# Binding a mixed helix and loop surface on a DUF7341 protein

The target is a DUF7341 domain-containing protein from Glutamicibacter, and the sequence shown may cover only one domain. The binder is a helical miniprotein of 71 residues.

Target sequence: MRDLIHQLTRTHYFDGKMQESLLAQIEGAAQPDRAGGASGPTSELKVPVDVGAISIRQNIDWEARDLHYSLNGTDTGTLTSIIQAFETEQRDEWVKHLEGKLWEWANSIRSYLNPVKPPRKINQPCPACGVHLYGAEHEVALVLYCWGEDEAMLPPAEWRAQCRVCPAVWEGDQLGWLSKVLAG

Starting binder sequence: NELKKKKKEIKAILKQLSVYEQGFGMDLDDEAMYKQLKKLSGKNPELEKFFEKEFQKYLEEKEKRKKKKKQ

The target's site combines a helical face (L175, L178, S179, L182), strand residues (L144, W147, M153) and loop residues (R120, I122, Q124, W159), with P156 at one end. The binder meets it with its first helix, its second helix and the loop between them.

All structures and outcomes here come from computational prediction, and none has been confirmed by experiment. Each variant is built from, and compared with, the best design so far.

## 1. F24N

The predicted verdict on F24N is that it strongly destabilizes binding. In the binder's first helix, F24 rests against the target's I122, L144, L175, L178, S179 and L182. With asparagine there, the complex has no reliable modelled arrangement. A small polar amide is probably a poor substitute for an aromatic ring in this largely hydrophobic pocket, and the starting design is retained.

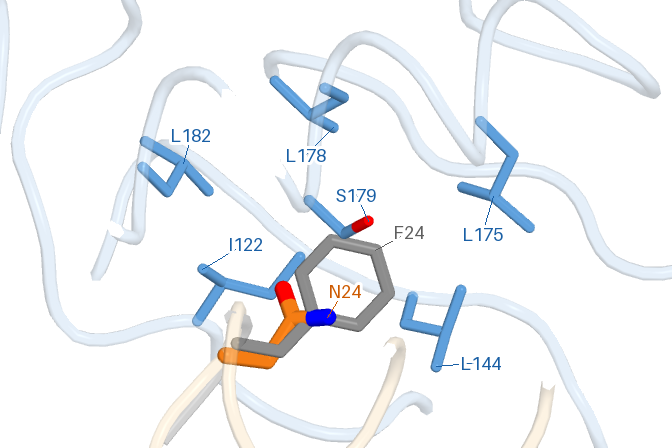
F24N, laid onto the earlier design's pose near target I122, L144, L175 and L182, with the old side chain gray, the new one orange and target residues blue. Dashes in these pictures mark polar contacts in a single prediction; the text follows the consensus of the predictions, so the two can differ.

## 2. L17I and Q36V

Taken together, L17I and Q36V appear to favor predicted binding. In the first helix, I17 keeps leucine's contact with target P156 but leaves W159. In the second, Q36 lies against target L154 and P155, whereas V36 meets M153 and P155. A compact nonpolar group plausibly suits methionine and proline better than an amide does, although the gain cannot be assigned to either mutation. Both are carried forward.

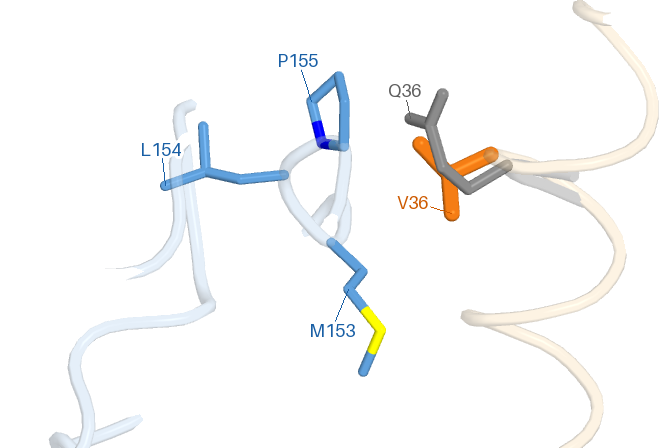
Q36V beside target M153, L154 and P155.

## 3. I17L and V36Y

Should I17L and V36Y be made, recognition of the target is expected to deteriorate. The restored leucine trades target P156 for M153 and W159, while the tyrosine adds P156 to valine's contacts. Binder Y20 gains S179, but along the second helix A32 loses M153, M33 loses W159 and L37 loses P156. The bulky ring may displace that helix, though the reversal at position 17 could also contribute. Neither mutation is kept.

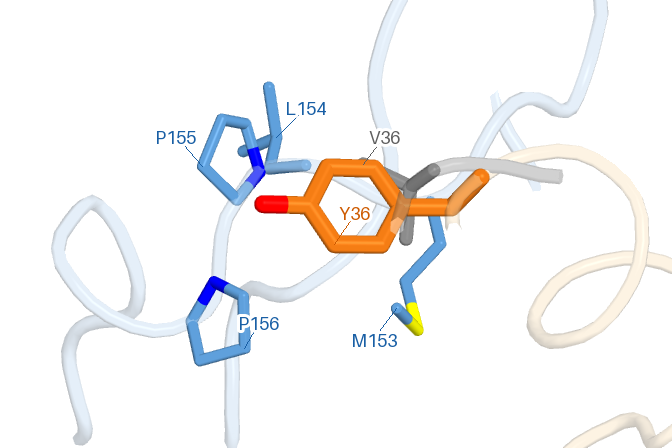
V36Y with target M153, L154, P155 and P156.

## 4. M26Y and A32L

Applied to the best design so far, M26Y and A32L strongly disfavor computed binding. Beforehand, M26 in the binder's loop touches target R120 and L144, and A32 in the second helix sits against W147 and M153. Afterward, the binder cannot be placed with confidence. Both mutations add bulk at the interface, so either might cause crowding, and the pair is discarded.

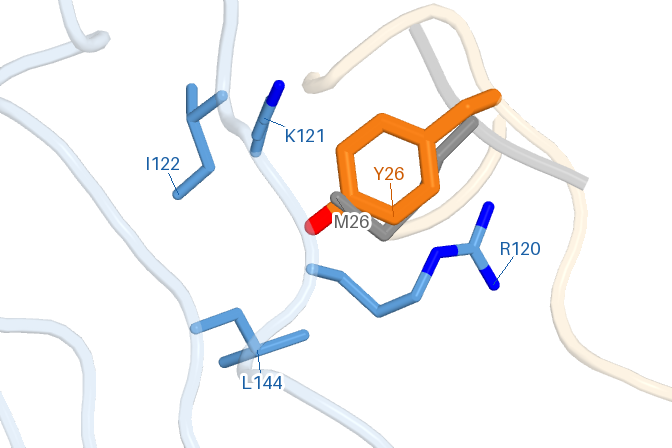
M26Y, laid onto the earlier design's pose, near target R120, K121, I122 and L144.

## 5. A32L

For predicted binding, A32L alone is very harmful. Once again no dependable binding geometry emerges. Alanine's methyl group probably fills the available room against target W147 and M153, leaving none for leucine's branch. This mutation is enough to account for the previous result, so the effect of M26Y remains unknown. A32 stays.

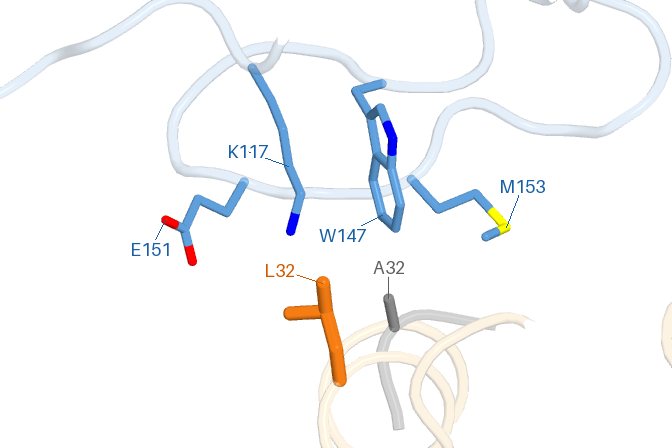
A32L among target K117, W147, E151 and M153.

## 6. Y20L and G23M

The combination of Y20L and G23M is predicted to be strongly destabilizing for binding. Both positions lie in the first helix, where Y20 covers target W159 and L175, and G23 only grazes Q124, S179, L182 and A183. The variant has no well-defined placement. Loss of the aromatic surface, insertion of a long side chain where there was none, or both could be responsible. Neither is adopted.

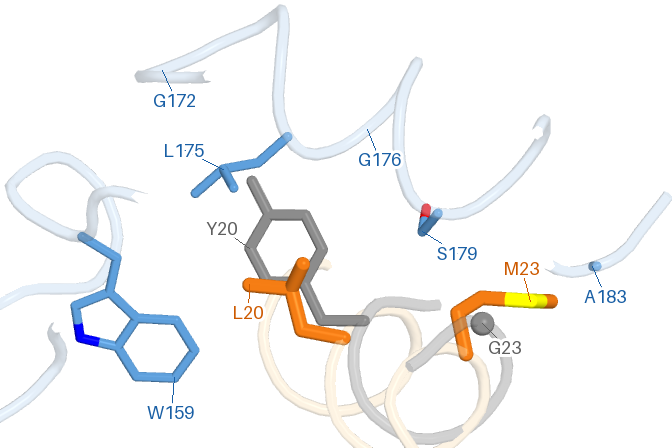
Y20L and G23M near target W159, L175, S179 and A183.

## 7. G23M and L28Y

As a pair, G23M and L28Y appear to disfavor modelled binding severely. L28, in the binder's loop, normally leans on target W159, but the variant's orientation is too uncertain for new contacts to be read. G23M is shared with the previous variant, which casts suspicion on it without isolating it. Tyrosine at position 28 therefore cannot be judged, and both mutations are dropped.

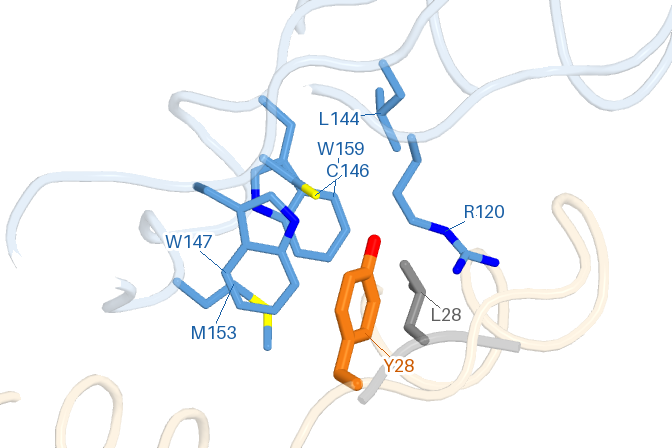
L28Y near target R120, L144, W147, M153 and W159.

## 8. L28A, D29F, M33F and V36T

If L28A, D29F, M33F and V36T are introduced, predicted recognition deteriorates sharply. In the loop, A28 touches target M153 in place of W159, and F29 finds no lasting partner where aspartate had only fleeting ones. In the second helix, F33 keeps M153 but loses W159, while T36 adds a hydrogen bond to the M153 backbone. Binder A32 and L37 also lose contacts.

The new hydrogen bond and some gains along the first helix do not compensate. The withdrawal of positions 28 and 33 from W159 is one plausible cause, and the whole set is rejected.

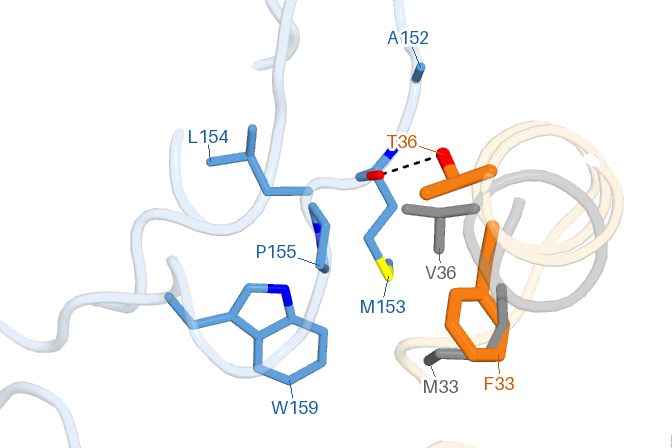
V36T and M33F with target M153, L154, P155 and W159.

## 9. M26D and M33A

Added to the best design so far, M26D and M33A greatly weaken predicted binding. Binder M26 had touched target R120 and L144, and M33 had touched M153 and W159, but the variant yields no trustworthy complex. Aspartate might in principle pair with R120, yet it also puts a charge near L144, while alanine removes most of a nonpolar side chain. The effects cannot be separated, and both methionines remain.

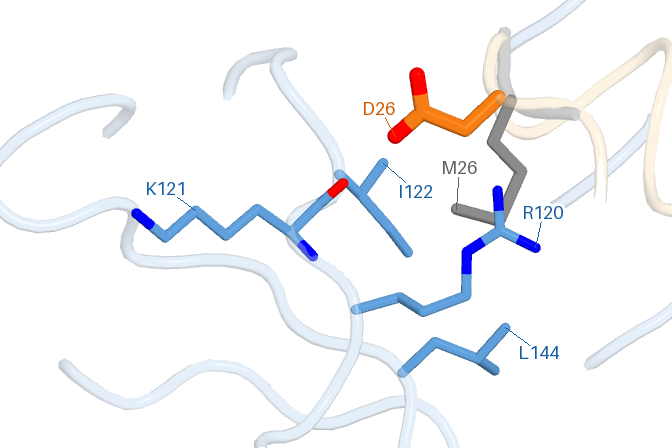
M26D near target R120, K121, I122 and L144.

## 10. L28M and L37E

For computed binding, L28M with L37E is highly detrimental. M28 retains target W159 and reaches P156, whereas E37, in the second helix, gives up leucine's contact with P156. The whole binder shifts: its V19 meets K180, Y20 meets P156, and the backbone hydrogen bond to R120 passes from D27 to F24. Binder I13 loses P156 and M26 loses L144. A charge beside the proline may prompt this rearrangement, although the methionine could share responsibility. The variant is set aside.

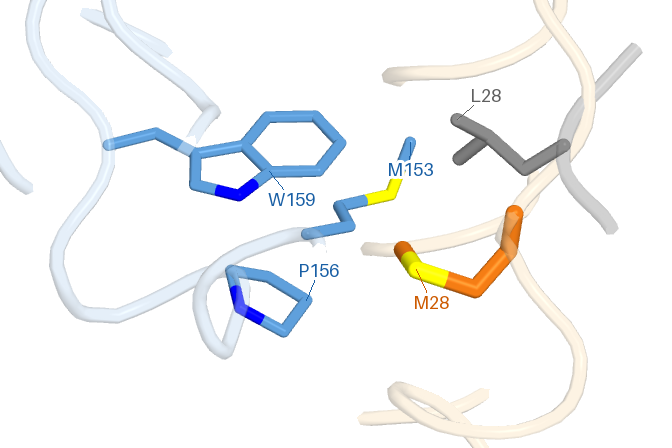
L28M with target M153, P156 and W159, the old binder laid onto the new pose.

## 11. G23V and M33I

The prediction for G23V with M33I is roughly neutral for binding. Unlike glycine, V23 settles against target S179, L182 and A183, and its backbone hydrogen-bonds to Q124. Binder Y20 gains contacts with G176 and S179, including a hydrogen bond to the G176 backbone. Meanwhile, I33 loses W159 and F24 loses L144, so gains and losses may cancel. Position 23 can evidently hold a compact side chain in this setting, but the best design so far is unchanged.

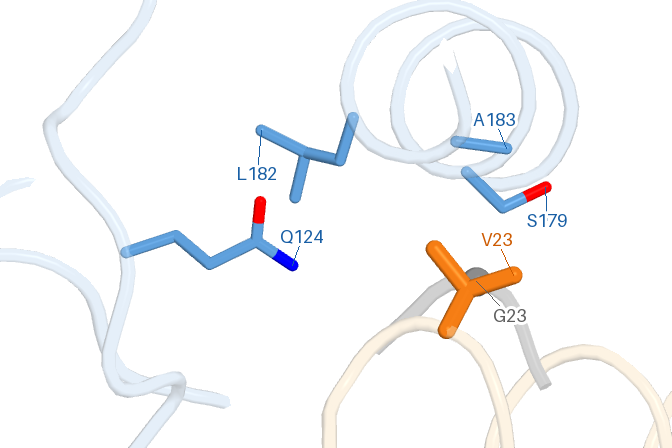
G23V beside target Q124, S179, L182 and A183.

## 12. V19G, F24M, L28F and V36L

Considered as a set, V19G, F24M, L28F and V36L appear to disfavor predicted binding. G19, in the first helix, forms a backbone hydrogen bond to target S179, which valine only brushed. F28 adds L144 and M153 to its W159 contact, and L36 exchanges M153 for L154. M24, however, keeps only L175 from phenylalanine's pocket, and binder M33 and L37 lose W159 and P156, respectively. The underfilled pocket is a likely cause, though it is not isolated. The set is not carried forward.

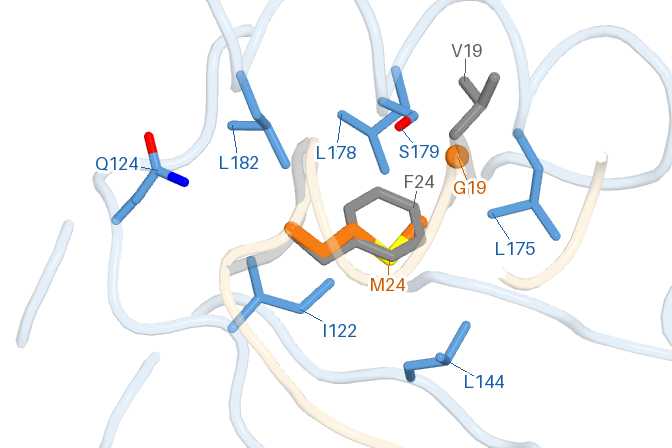
F24M and V19G near target I122, L144, L175, S179 and L182.

## 13. L28Q

Should L28Q be made, recognition is expected to deteriorate markedly. Glutamine abandons target W159 and hydrogen-bonds to R120, while binder M26 gains I122. An exposed hydrogen bond competes with water and probably cannot repay the loss of nonpolar contact with the tryptophan. L28 is retained.

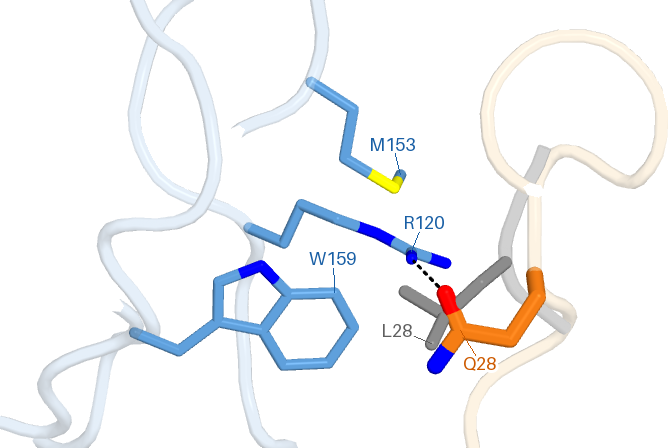
L28Q with target R120, M153 and W159.

## 14. L28F

Applied to the best design so far, L28F favors predicted binding. Phenylalanine preserves the contact with target W159 and extends to L144. Binder I17 gains W159, and M26 moves from L144 to I122. The broad nonpolar ring seems to bridge this part of the site better than leucine does. This suggests that the loss in variant 12 arose from the accompanying mutations. L28F is carried forward.

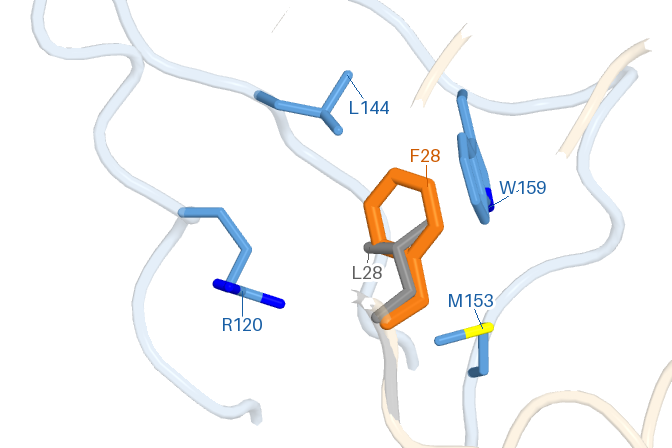
L28F with target R120, L144, M153 and W159.

## 15. V19E, M26I, M33I and K35N

For modelled binding, the combination of V19E, M26I, M33I and K35N is beneficial. E19 merely skims target S179, as valine did, and position 35 in the second helix has no persistent partner before or after. I26 keeps R120 but loses I122, while I33 loses W159 and only brushes M153.

Elsewhere, binder Q16 gains P156, Y20 gains G176 and F28 gains M153, while I17, V36 and L37 each give up a contact. These exchanges do not clearly explain the improvement, and no single mutation can claim it. All four are kept.

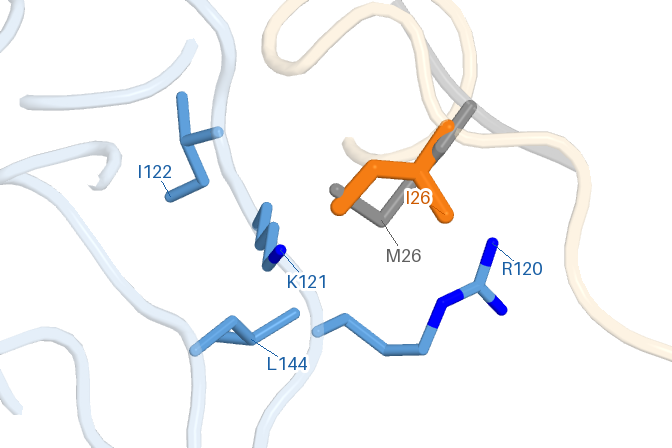
M26I near target R120, K121, I122 and L144.

## 16. K70A

The computed verdict on K70A is that it is about neutral for binding. Position 70 lies near the end of the binder's third helix, and neither lysine nor alanine engages the target consistently. Little effect is a reasonable result away from the interface, and K70 stays.

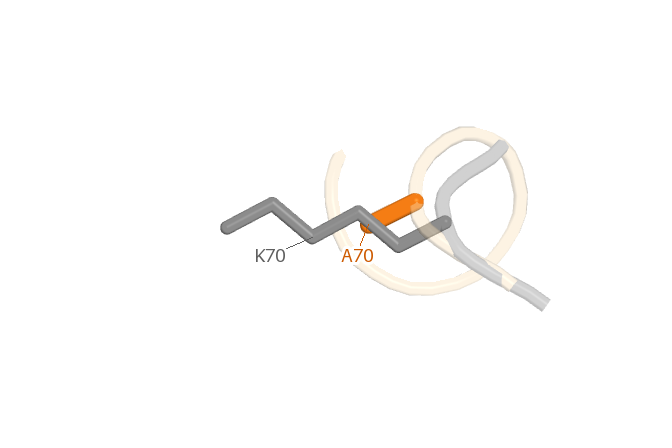
K70A, with no target residue close enough to be drawn.

## 17. Q16L, Y20M, F24H and F28I

Together, Q16L, Y20M, F24H and F28I appear to disfavor predicted binding heavily. Beforehand, binder Q16 touches target P156, Y20 spans W159 and the helical face, F24 fills its pocket, and F28 bridges L144, M153 and W159. The variant has no credible docked arrangement. Removing the rings at 20 and 28 while placing a smaller, more polar one at 24 probably dismantles the hydrophobic core of the interface, although individual costs are unknown. None is retained.

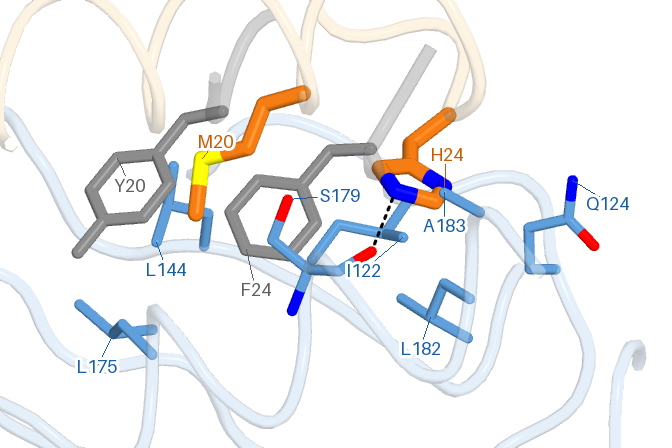
F24H and Y20M near target I122, L144, L175, S179 and L182.

## 18. D29E

If D29E is made, recognition is expected to continue essentially unaltered. In the binder's loop, D29 has no stable partner, whereas the longer glutamate forms a salt bridge with target R120 and lies against W147. The cost of desolvating and ordering flexible charged groups may offset these contacts. D29 is kept.

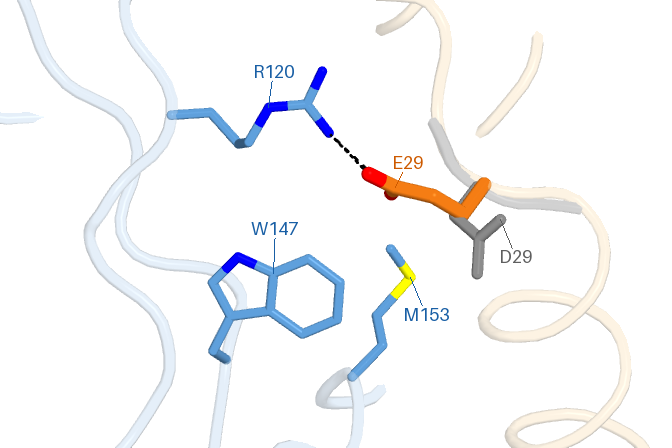
D29E with target R120, W147 and M153.

## The final design

Variant 15 is the best design overall, with a confidently modelled interface and predicted binding far better than that of the start. It carries L17I, V19E, M26I, L28F, M33I, K35N and Q36V.

Final binder sequence: NELKKKKKEIKAILKQISEYEQGFGIDFDDEAIYNVLKKLSGKNPELEKFFEKEFQKYLEEKEKRKKKKKQ

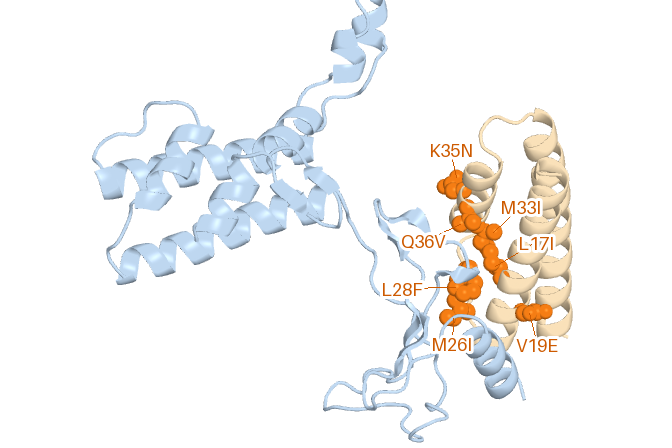
The whole final complex, with the target pale blue, the binder pale orange and side chains that differ from the start as orange spheres.

## What this target wants from a binder

The predictions favor an aromatic, largely nonpolar core. Binder F24 fills the pocket formed by target I122, L144, L175, L178, S179 and L182, and F28 bridges L144, M153 and W159. The evidence is most direct at these positions, where asparagine at 24 or glutamine at 28 alone causes a large predicted loss. Y20 covers W159 and the helical face, although it was only ever replaced alongside other mutations.

Around this core, the predictions favor a close fit. Position 32 should stay small against target W147 and M153, where leucine is very costly. Glycine at 23, whose backbone hydrogen-bonds to Q124, is retained, and valine appears tolerable, but both variants with methionine fare badly. Binder I13, Q16 and I17 surround P156, I26 meets R120, and V36 meets M153. Compact branched residues at 17, 26 and 36 belong to favorable combinations, without separate proof for each.

The changes to avoid, by these predictions, are polar groups in the core and added bulk at position 32. A new hydrogen bond or salt bridge to R120 brings no computed gain in the single mutations tested, and is a poor trade for nonpolar contact with W159.